User: The surface I want to bind on this target is awkward: a greasy helical groove of leucine, isoleucine, methionine and proline, bordered by polar loops and by strands carrying both acids and bases. A binder has to bury oil in the middle and match charges at the rim. The target is MraZ, a bacterial transcriptional regulator.
Target sequence: MFRGATPITLDGKARLAIPTKLRDLLMQRCGGHLVLTLDLAGCLLLYPFPEWEPIERKLNALPSFNPISRQMQRLLVGNATDLEMDGSGRILLPALLRERASLDREVILVGQGNRFEVWSAAGWQTQCDSAADLPAQLNEALTKGEIPDELKGFSL
The starting binder is a three-helix miniprotein of 66 residues.
Starting binder: SKFERLLPDLREFFDVFALIVVSPEEALRYEEIVVEMFAEYYGLEDKKEEIREAFREYIREHFANQ

The two are predicted to dock like this:
Amino acid sequence: MFRGATPITLDGKARLAIPTKLRDLLMQRCGGHLVLTLDLAGCLLLYPFPEWEPIERKLNALPSFNPISRQMQRLLVGNATDLEMDGSGRILLPALLRERASLDREVILVGQGNRFEVWSAAGWQTQCDSAADLPAQLNEALTKGEIPDELKGFSL
Amino acid sequence: SKFERLLPDLREFFDVFALIVVSPEEALRYEEIVVEMFAEYYGLEDKKEEIREAFREYIREHFANQ
Repeated sequence: MFRGATPITLDGKARLAIPTKLRDLLMQRCGGHLVLTLDLAGCLLLYPFPEWEPIERKLNALPSFNPISRQMQRLLVGNATDLEMDGSGRILLPALLRERASLDREVILVGQGNRFEVWSAAGWQTQCDSAADLPAQLNEALTKGEIPDELKGFSL
Repeated sequence: SKFERLLPDLREFFDVFALIVVSPEEALRYEEIVVEMFAEYYGLEDKKEEIREAFREYIREHFANQ
């Protein structure tokens, strides 16, 4: 299970250096074979190939009788690109996917479950700013014994 | 109603998100996107709260069965 956020500066060829701690794990799990695709939330999703393969199979097998579900399947599968981690532990981020995710030279690699997310530094900051209010609201409610109005409709 | 007739389409759309969502907390990132996309496509701008509640219930059920 992957976790943590690591800021990374892409090199001049738009290669992302995988953190050293993860290189041996990824070589063990997938031989350095990764899949990159576009996420609807505005980041890229980066999977070890064995984690992606069953997802793609299920996406391709879903009967899609409505166009919006088919558009979503096209987003995930149609943007999927195989990547190989090179001998220096780097992967090349394709220009089309970088443009679609609004990536700059400064990105954030976020471990999340069975995959990673690649965010622009600005996009990740927006995620962190939005999430920062929730822990404070919950902590206040727990301390005072009441639920803030903003959280009364919230369910997980 | 039009919304009720589209509930199967809505659940099919949610099935795609269920393949890539790893936690209920992550599902919150998709909520507004899902609500806006479905409401705009089907002309259900007046039903956004119902779409949102259906999404929340789907995600809750999905992770309860994990």
What holds it in place at the outset?

Reply: No binding has been measured for anything discussed here; the structures and the effects are all computed. In the model, binder helix 1 lies along the groove. Its F13, V16, L19 and I20 meet target residues such as I68, M72, L59 and L76, while E12 hydrogen-bonds around S64 and F65. Helix 2 covers the rim: E26 and R29 form salt bridges with the target's R115 and E117, Y30 hydrogen-bonds to D39, and Y41 rests on P67 and I68. Each step below is compared with the parent, meaning the best design so far.

User: Step 1 is L19E/R60L. L19, on helix 1, sits against the target's K58 and L59; R60, on helix 3, has no steady contact. In which direction does the pair push binding?

Reply: Downward, by prediction, so the parent stays. The model finds no dependable placement for the variant, which leaves no new contacts to read. A likely factor is the acid at 19: K58 could welcome its charge, but L59 offers it only oil. R60L came along too, so the blame can't be assigned.

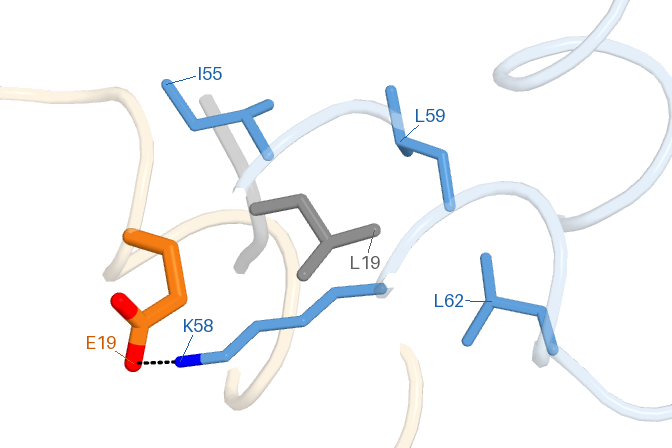
Close-up of L19E, with the old side chain gray, the new one orange, and target residues I55, K58, L59 and L62 blue. Here and below, any dashes link polar atoms that lie close in one sampled model; the discussion ignores those that don't recur across predictions.

User: Step 2 is I33Y/R60F. I33, on helix 2, lightly touches the target's L40 and A41, and R60 is still without a steady partner. Is this double mutation deleterious to binding of the target?

Reply: Yes, deleterious, according to the prediction, and the parent is kept. Again the pose is too uncertain to show what Y33 or F60 would touch. Perhaps the bulkier tyrosine crowds a spot where isoleucine made only light contact, but that is a guess, and the two mutations aren't separated.

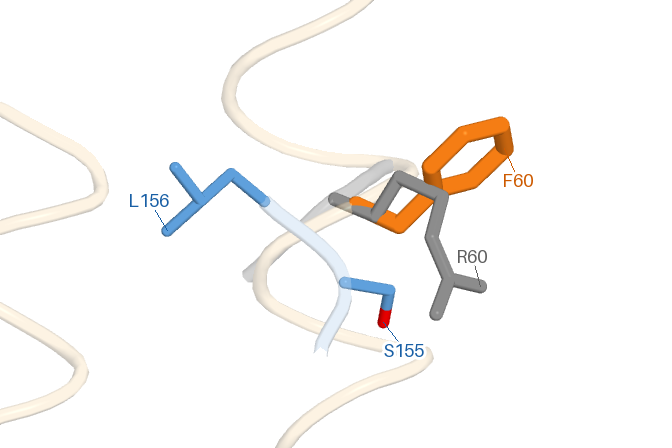
Close-up of R60F laid onto the earlier design's pose, with target residues S155 and L156.

User: Step 3 is E12K/F13K/I20R, all on helix 1. E12 hydrogen-bonds to S64 and to the backbone of S64 and F65, and also packs against S69. F13 lies on I68 and M72, and I20 on L76. Classify the effect on binding to the target as increased, decreased, or unchanged.

Reply: Decreased, and by a wide margin in the prediction. The parent is unchanged. No trustworthy pose emerges. The probable reason is charge: two of the three mutations put a positive side chain where a hydrophobic one had met hydrophobic target residues. How much each contributes is unknown.

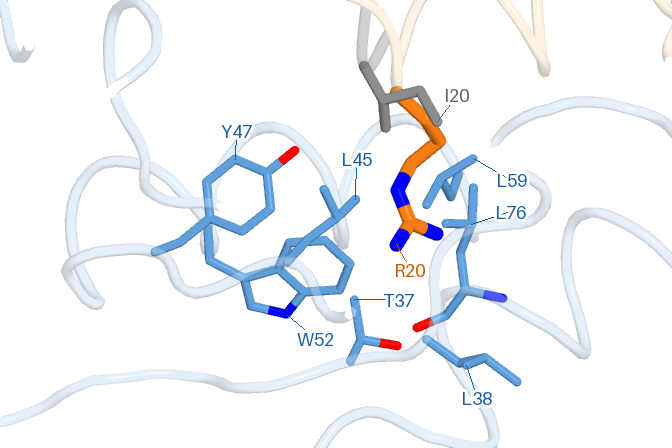
Close-up of I20R laid onto the earlier design's pose, with target residues including L45, Y47, L59 and L76.

User: Step 4 is V16I/Y41E. V16, on helix 1, packs on M72; Y41, on helix 2, packs on P67 and I68. A basic question: what does this do to affinity for the target?

Reply: It raises it, in the prediction, and both mutations carry forward into a new parent. I16 now reaches L59, L62, S69, M72 and Q73, while E41 keeps I68 but gives up P67. Y30 also picks up L40. The extra bulk of isoleucine plausibly fills the groove better than valine did, though Y41E changed at the same time.

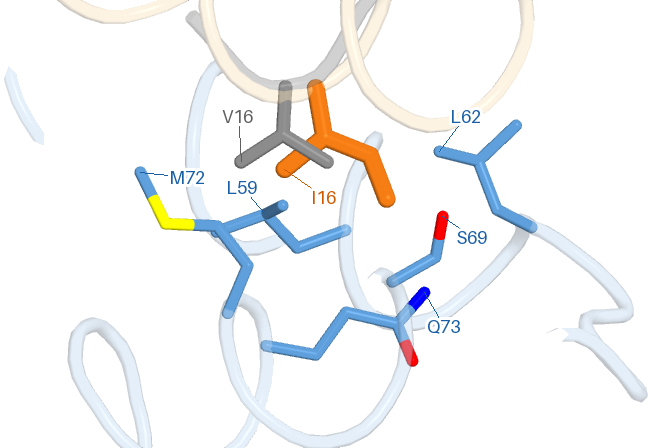
Close-up of V16I, with the old binder laid onto the new pose and target residues L59, L62, S69, M72 and Q73.

User: Step 5 is E12N/L19W/M37L. E12 hydrogen-bonds to S64 and packs on S69, L19 packs on K58 and L59, and M37, on helix 2, packs on L40 and I68. Assuming this variant were built, would it beat the parent at binding the target?

Reply: Probably not; it is predicted to fall far short, and the parent stands. The model can't place it with any assurance. Asparagine drops the negative charge of E12, and tryptophan is much larger than leucine, so either could disturb the fit. The contacts can't say which matters.

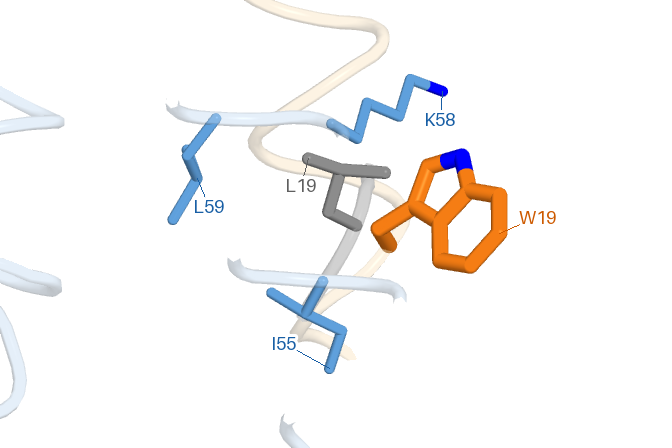
Close-up of L19W, with target residues I55, K58 and L59.

User: Step 6 is L6A/F17L/V22T/L28R. F17, on helix 1, grazes L40 and M72. V22, in the loop after that helix, packs on Q112. L6 and L28 have no steady target contact. Does binding get worse or better with this variant?

Reply: Better, most likely, on the model's evidence, and all four mutations join the parent. T22 still packs on Q112 and now hydrogen-bonds to it, L17 grazes M72 alone, and E41 regains contact with P67. A polar threonine beside a polar glutamine is a sensible match, but with four mutations together it can't be given the credit.

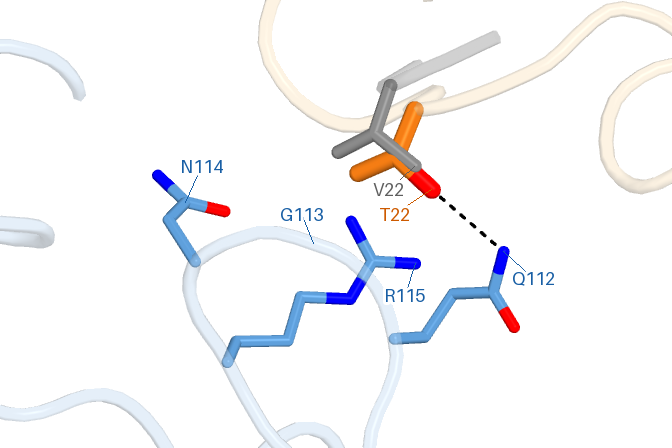
Close-up of V22T, with target residues Q112, G113, N114 and R115.

User: Step 7 is F13Y/L19S. F13 packs on I68 and M72, and L19 on I55, K58 and L59. Which way does binding move?

Reply: Downward, and steeply, in the prediction; the parent holds. The pose is too unsure to list new contacts. Both mutations add a hydroxyl where the target is largely hydrophobic, and serine is also much smaller than leucine. That polarity is a likely cost, shared between them in unknown proportion.

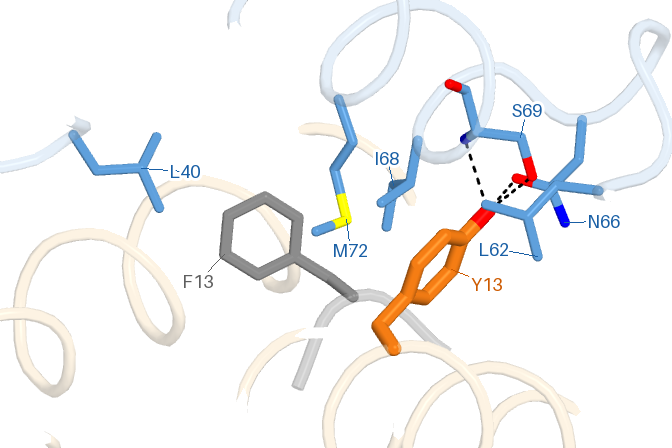
Close-up of F13Y, with target residues L40, L62, N66, I68, S69 and M72.

User: Step 8 is V21E/F38M. V21, in the loop after helix 1, lightly touches R115, and F38, on helix 2, packs on I68. Is the change deleterious?

Reply: Yes, strongly so by prediction, and the parent remains. Here the pose is readable. M38 still packs on I68, but E21 ends up near the target's D39, negative beside negative. That repulsion is a reasonable suspect, although F38M may contribute as well.

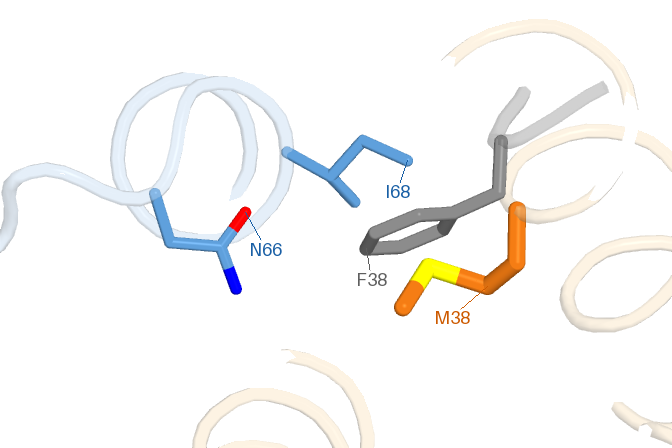
Close-up of F38M, with target residues N66 and I68.

User: Step 9 is E12R/Y30F/E41Q/Y42M. E12 packs on S69. Y30 hydrogen-bonds to D39 and packs on L40 and A41. E41 packs on P67 and I68, and Y42, also on helix 2, hydrogen-bonds to N66. Would you classify binding as increased, decreased, or unchanged?

Reply: Decreased, with a large predicted drop, so nothing is carried forward. No pose is solid enough to describe. Y30F and Y42M each remove a hydroxyl from a residue that was hydrogen-bonding to the target, which may explain part of the loss. E12R and E41Q also alter charge, so the causes stay tangled.

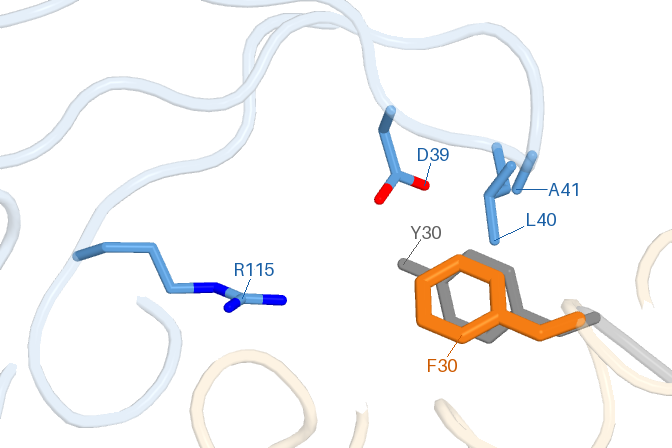
Close-up of Y30F, with target residues D39, L40, A41 and R115.

User: Step 10 is I16V/I33L/E41A/Y42W. I16 packs on L59, L62, S69 and M72, I33 on L40 and A41, and E41 on P67 and I68, while Y42 hydrogen-bonds to N66. What does this set do to affinity for the target?

Reply: It reduces it, far below the parent in the prediction, and the parent stays. V16 keeps only M72, L33 only L40, and A41 of the binder only I68. W42 packs on N66 and I68 but loses the hydrogen bond. E12 gains hydrogen bonds to the backbone of S64 and F65, while Y30 and F38 lose packing. Smaller side chains at 16 and 41 probably leave the surface less well covered, and the gains around E12 don't make up for it.

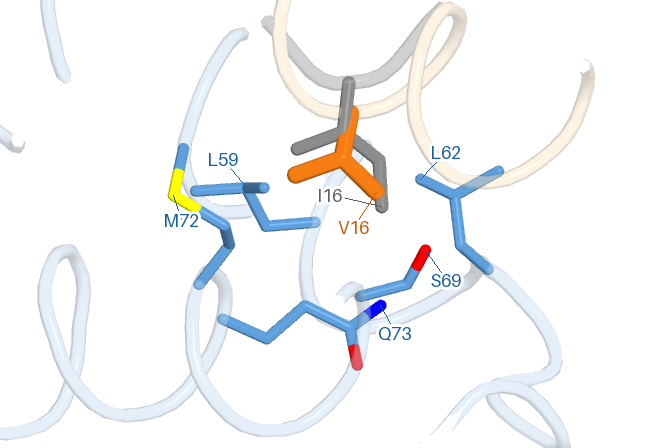
Close-up of I16V, with target residues L59, L62, S69, M72 and Q73.

User: Step 11 is V21L/E26N/A54K. V21 brushes R115. E26, on helix 2, has a salt bridge with R115 but also lies near the like-charged E117. A54, on helix 3, has no steady contact. If this variant were built, would it beat the parent?

Reply: Most likely, yes, the model predicts, and the three mutations are kept. L21 still only brushes R115, N26 lightly touches Q112, R115 and E117, and K54 meets nothing steadily. The salt bridge is gone, but so is the repulsion with E117, and that relief may offset the loss. The contacts don't show which mutation helps.

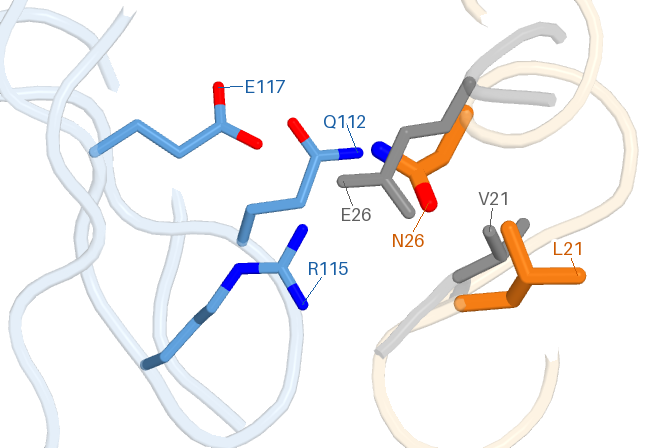
Close-up of E26N and V21L, with target residues Q112, R115 and E117.

User: Step 12 is E12T/L19D/M37V/Y42N. E12 hydrogen-bonds to S64 and packs on S69, L19 packs on K58 and L59, M37 on L40 and I68, and Y42 hydrogen-bonds to N66. Worse or better?

Reply: Much worse, most likely, going by the prediction; the parent is retained. The model offers no firm pose. L19D puts a short, charged side chain against L59, a poor match in polarity and a likely contributor among four simultaneous mutations.

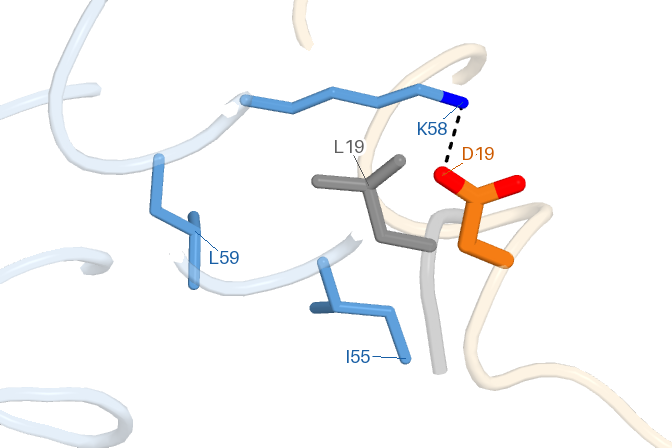
Close-up of L19D, with target residues I55, K58 and L59.

User: Step 13 is E12A/I33A/E49R. E12 hydrogen-bonds to S64 and packs on S69, I33 packs on L40 and A41, and E49, on helix 3, has no steady contact. In which direction does binding go?

Reply: Downward, by prediction, and the parent stays. A12 only skims N66 and S69, A33 keeps L40 but loses A41, and R49 finds no steady partner. D9 gains a hydrogen bond to N66. Alanine can't replace the hydrogen bond made by E12's side chain, which is probably part of the loss, along with the trimmed contact at 33.

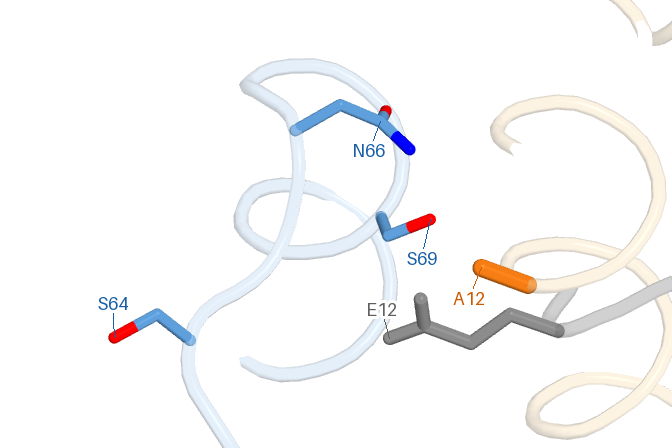
Close-up of E12A, with target residues S64, N66 and S69.

User: Step 14 is P8A/E25A. P8, on helix 1, and E25, at the start of helix 2, both lack steady target contacts. Is this pair deleterious to binding?

Reply: No; it is predicted to be advantageous, and both alanines enter the parent. Neither touches the target. The differences lie elsewhere: E12 now packs on P63 and hydrogen-bonds to S69 and to the backbone of N66, while T22 loses G113. Why two distant mutations would bring this about, the contacts don't say.

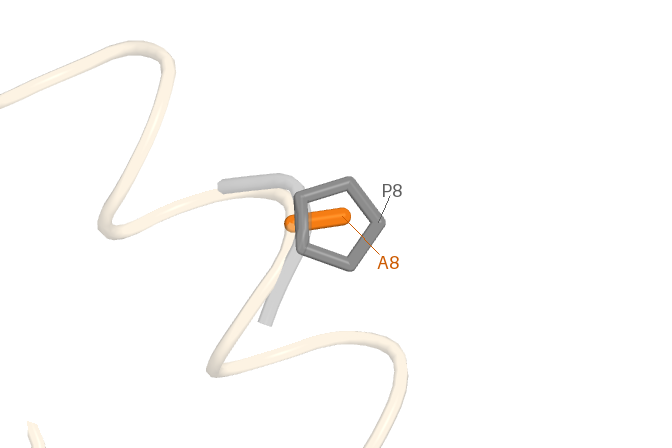
Close-up of P8A, where no target residue is close enough to be drawn.

User: Step 15 is L19V/I33Q. L19 packs on K58, L59 and L62, and I33 on L40 and A41. Is binding increased, decreased, or unchanged?

Reply: Unchanged, as far as the prediction can tell, so the parent keeps its place and neither mutation is adopted. V19 packs on I55, K58 and L59 but gives up L62. Q33 keeps L40 and its side chain hydrogen-bonds to that residue's backbone, while losing A41. Valine is still hydrophobic, and the new hydrogen bond may balance what is lost.

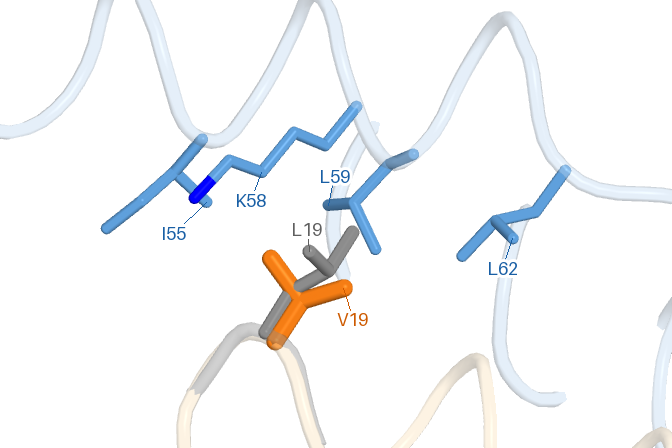
Close-up of L19V, with target residues I55, K58, L59 and L62.

User: Step 16 is L17K/L19A. L17 grazes M72, and L19 packs on K58, L59 and L62. What does this do to affinity for the target?

Reply: It lowers it severely, in the prediction, and the parent is unaltered. K17 gains a salt bridge with D39 and packs on M72, yet A19 holds only L59, and I16 loses M72. Alanine is probably too small to cover what leucine covered, and the new salt bridge doesn't compensate.

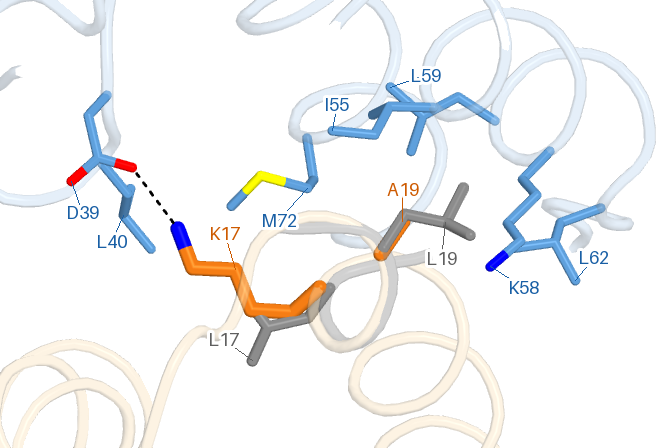
Close-up of L19A and L17K, with target residues including D39, K58, L59, L62 and M72.

User: Step 17 is E12D/R29E/F38P. E12 packs on P63, S64, F65 and S69, with hydrogen bonds to N66, S69 and the backbone of F65 and N66. R29, on helix 2, forms a salt bridge with E117, hydrogen-bonds to Q127 and packs on A41 and W119. F38 packs on I68. Would this variant beat the parent?

Reply: Probably not; the prediction puts it far behind, and the parent survives. Its pose can't be relied on. R29E swaps a positive charge for a negative one opposite E117, turning attraction into likely repulsion. E12D and F38P may do harm too.

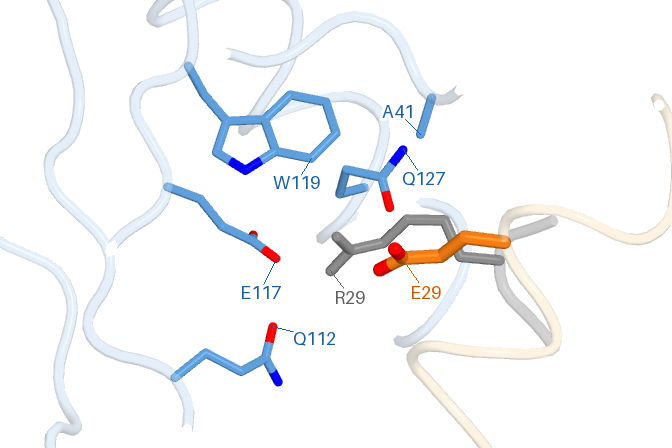
Close-up of R29E laid onto the earlier design's pose, with target residues A41, Q112, E117, W119 and Q127.

User: Which design comes out on top, then?

Reply: The parent from step 14, which is predicted to be far better than the start. It carries L6A, P8A, V16I, F17L, V21L, V22T, E25A, E26N, L28R, Y41E and A54K.
Final binder: SKFERALADLREFFDILALILTSPANARRYEEIVVEMFAEEYGLEDKKEEIREKFREYIREHFANQ

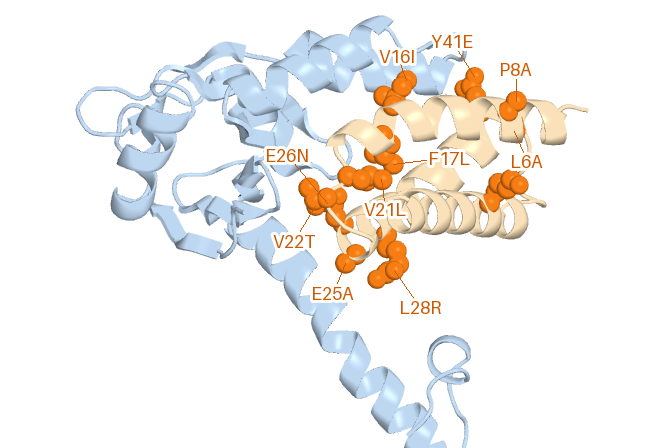
The whole final complex, target pale blue and binder pale orange, with side chains that differ from the start as orange spheres.

User: What does this target want from a binder?

Reply: The predictions favor a hydrophobic stripe on helix 1. F13 covers I68 and M72, I16 covers L62, S69 and M72, L19 covers K58, L59 and L62, and I20 covers L76. At 19, acids, serine, alanine and tryptophan all appear in losing sets, while valine appears in an even one, so a mid-sized aliphatic looks safest. At 16, isoleucine is in a winning set, and the return to valine is in a losing one.

Beside that stripe, a glutamate at 12 suits the polar loop from P63 to N66, together with S69. Every replacement tried there, even aspartate, sits in a losing set, though never alone.

On helix 2, the predictions favor R29 facing E117 and Q127, Y30 hydrogen-bonding to D39, and M37 and F38 packing near I68. Position 33 looks more tolerant: glutamine appears in an even set, though tyrosine, leucine and alanine appear in losing ones. The E26 salt bridge with R115 seems dispensable, since a winning set removes it.

What to avoid is charge pressed into the greasy groove, acids near D39 or E117, and small side chains where the groove needs covering. A new salt bridge at the edge shouldn't be expected to pay for lost packing. Most of these mutations were tried in company, so these are leanings rather than proofs for single positions.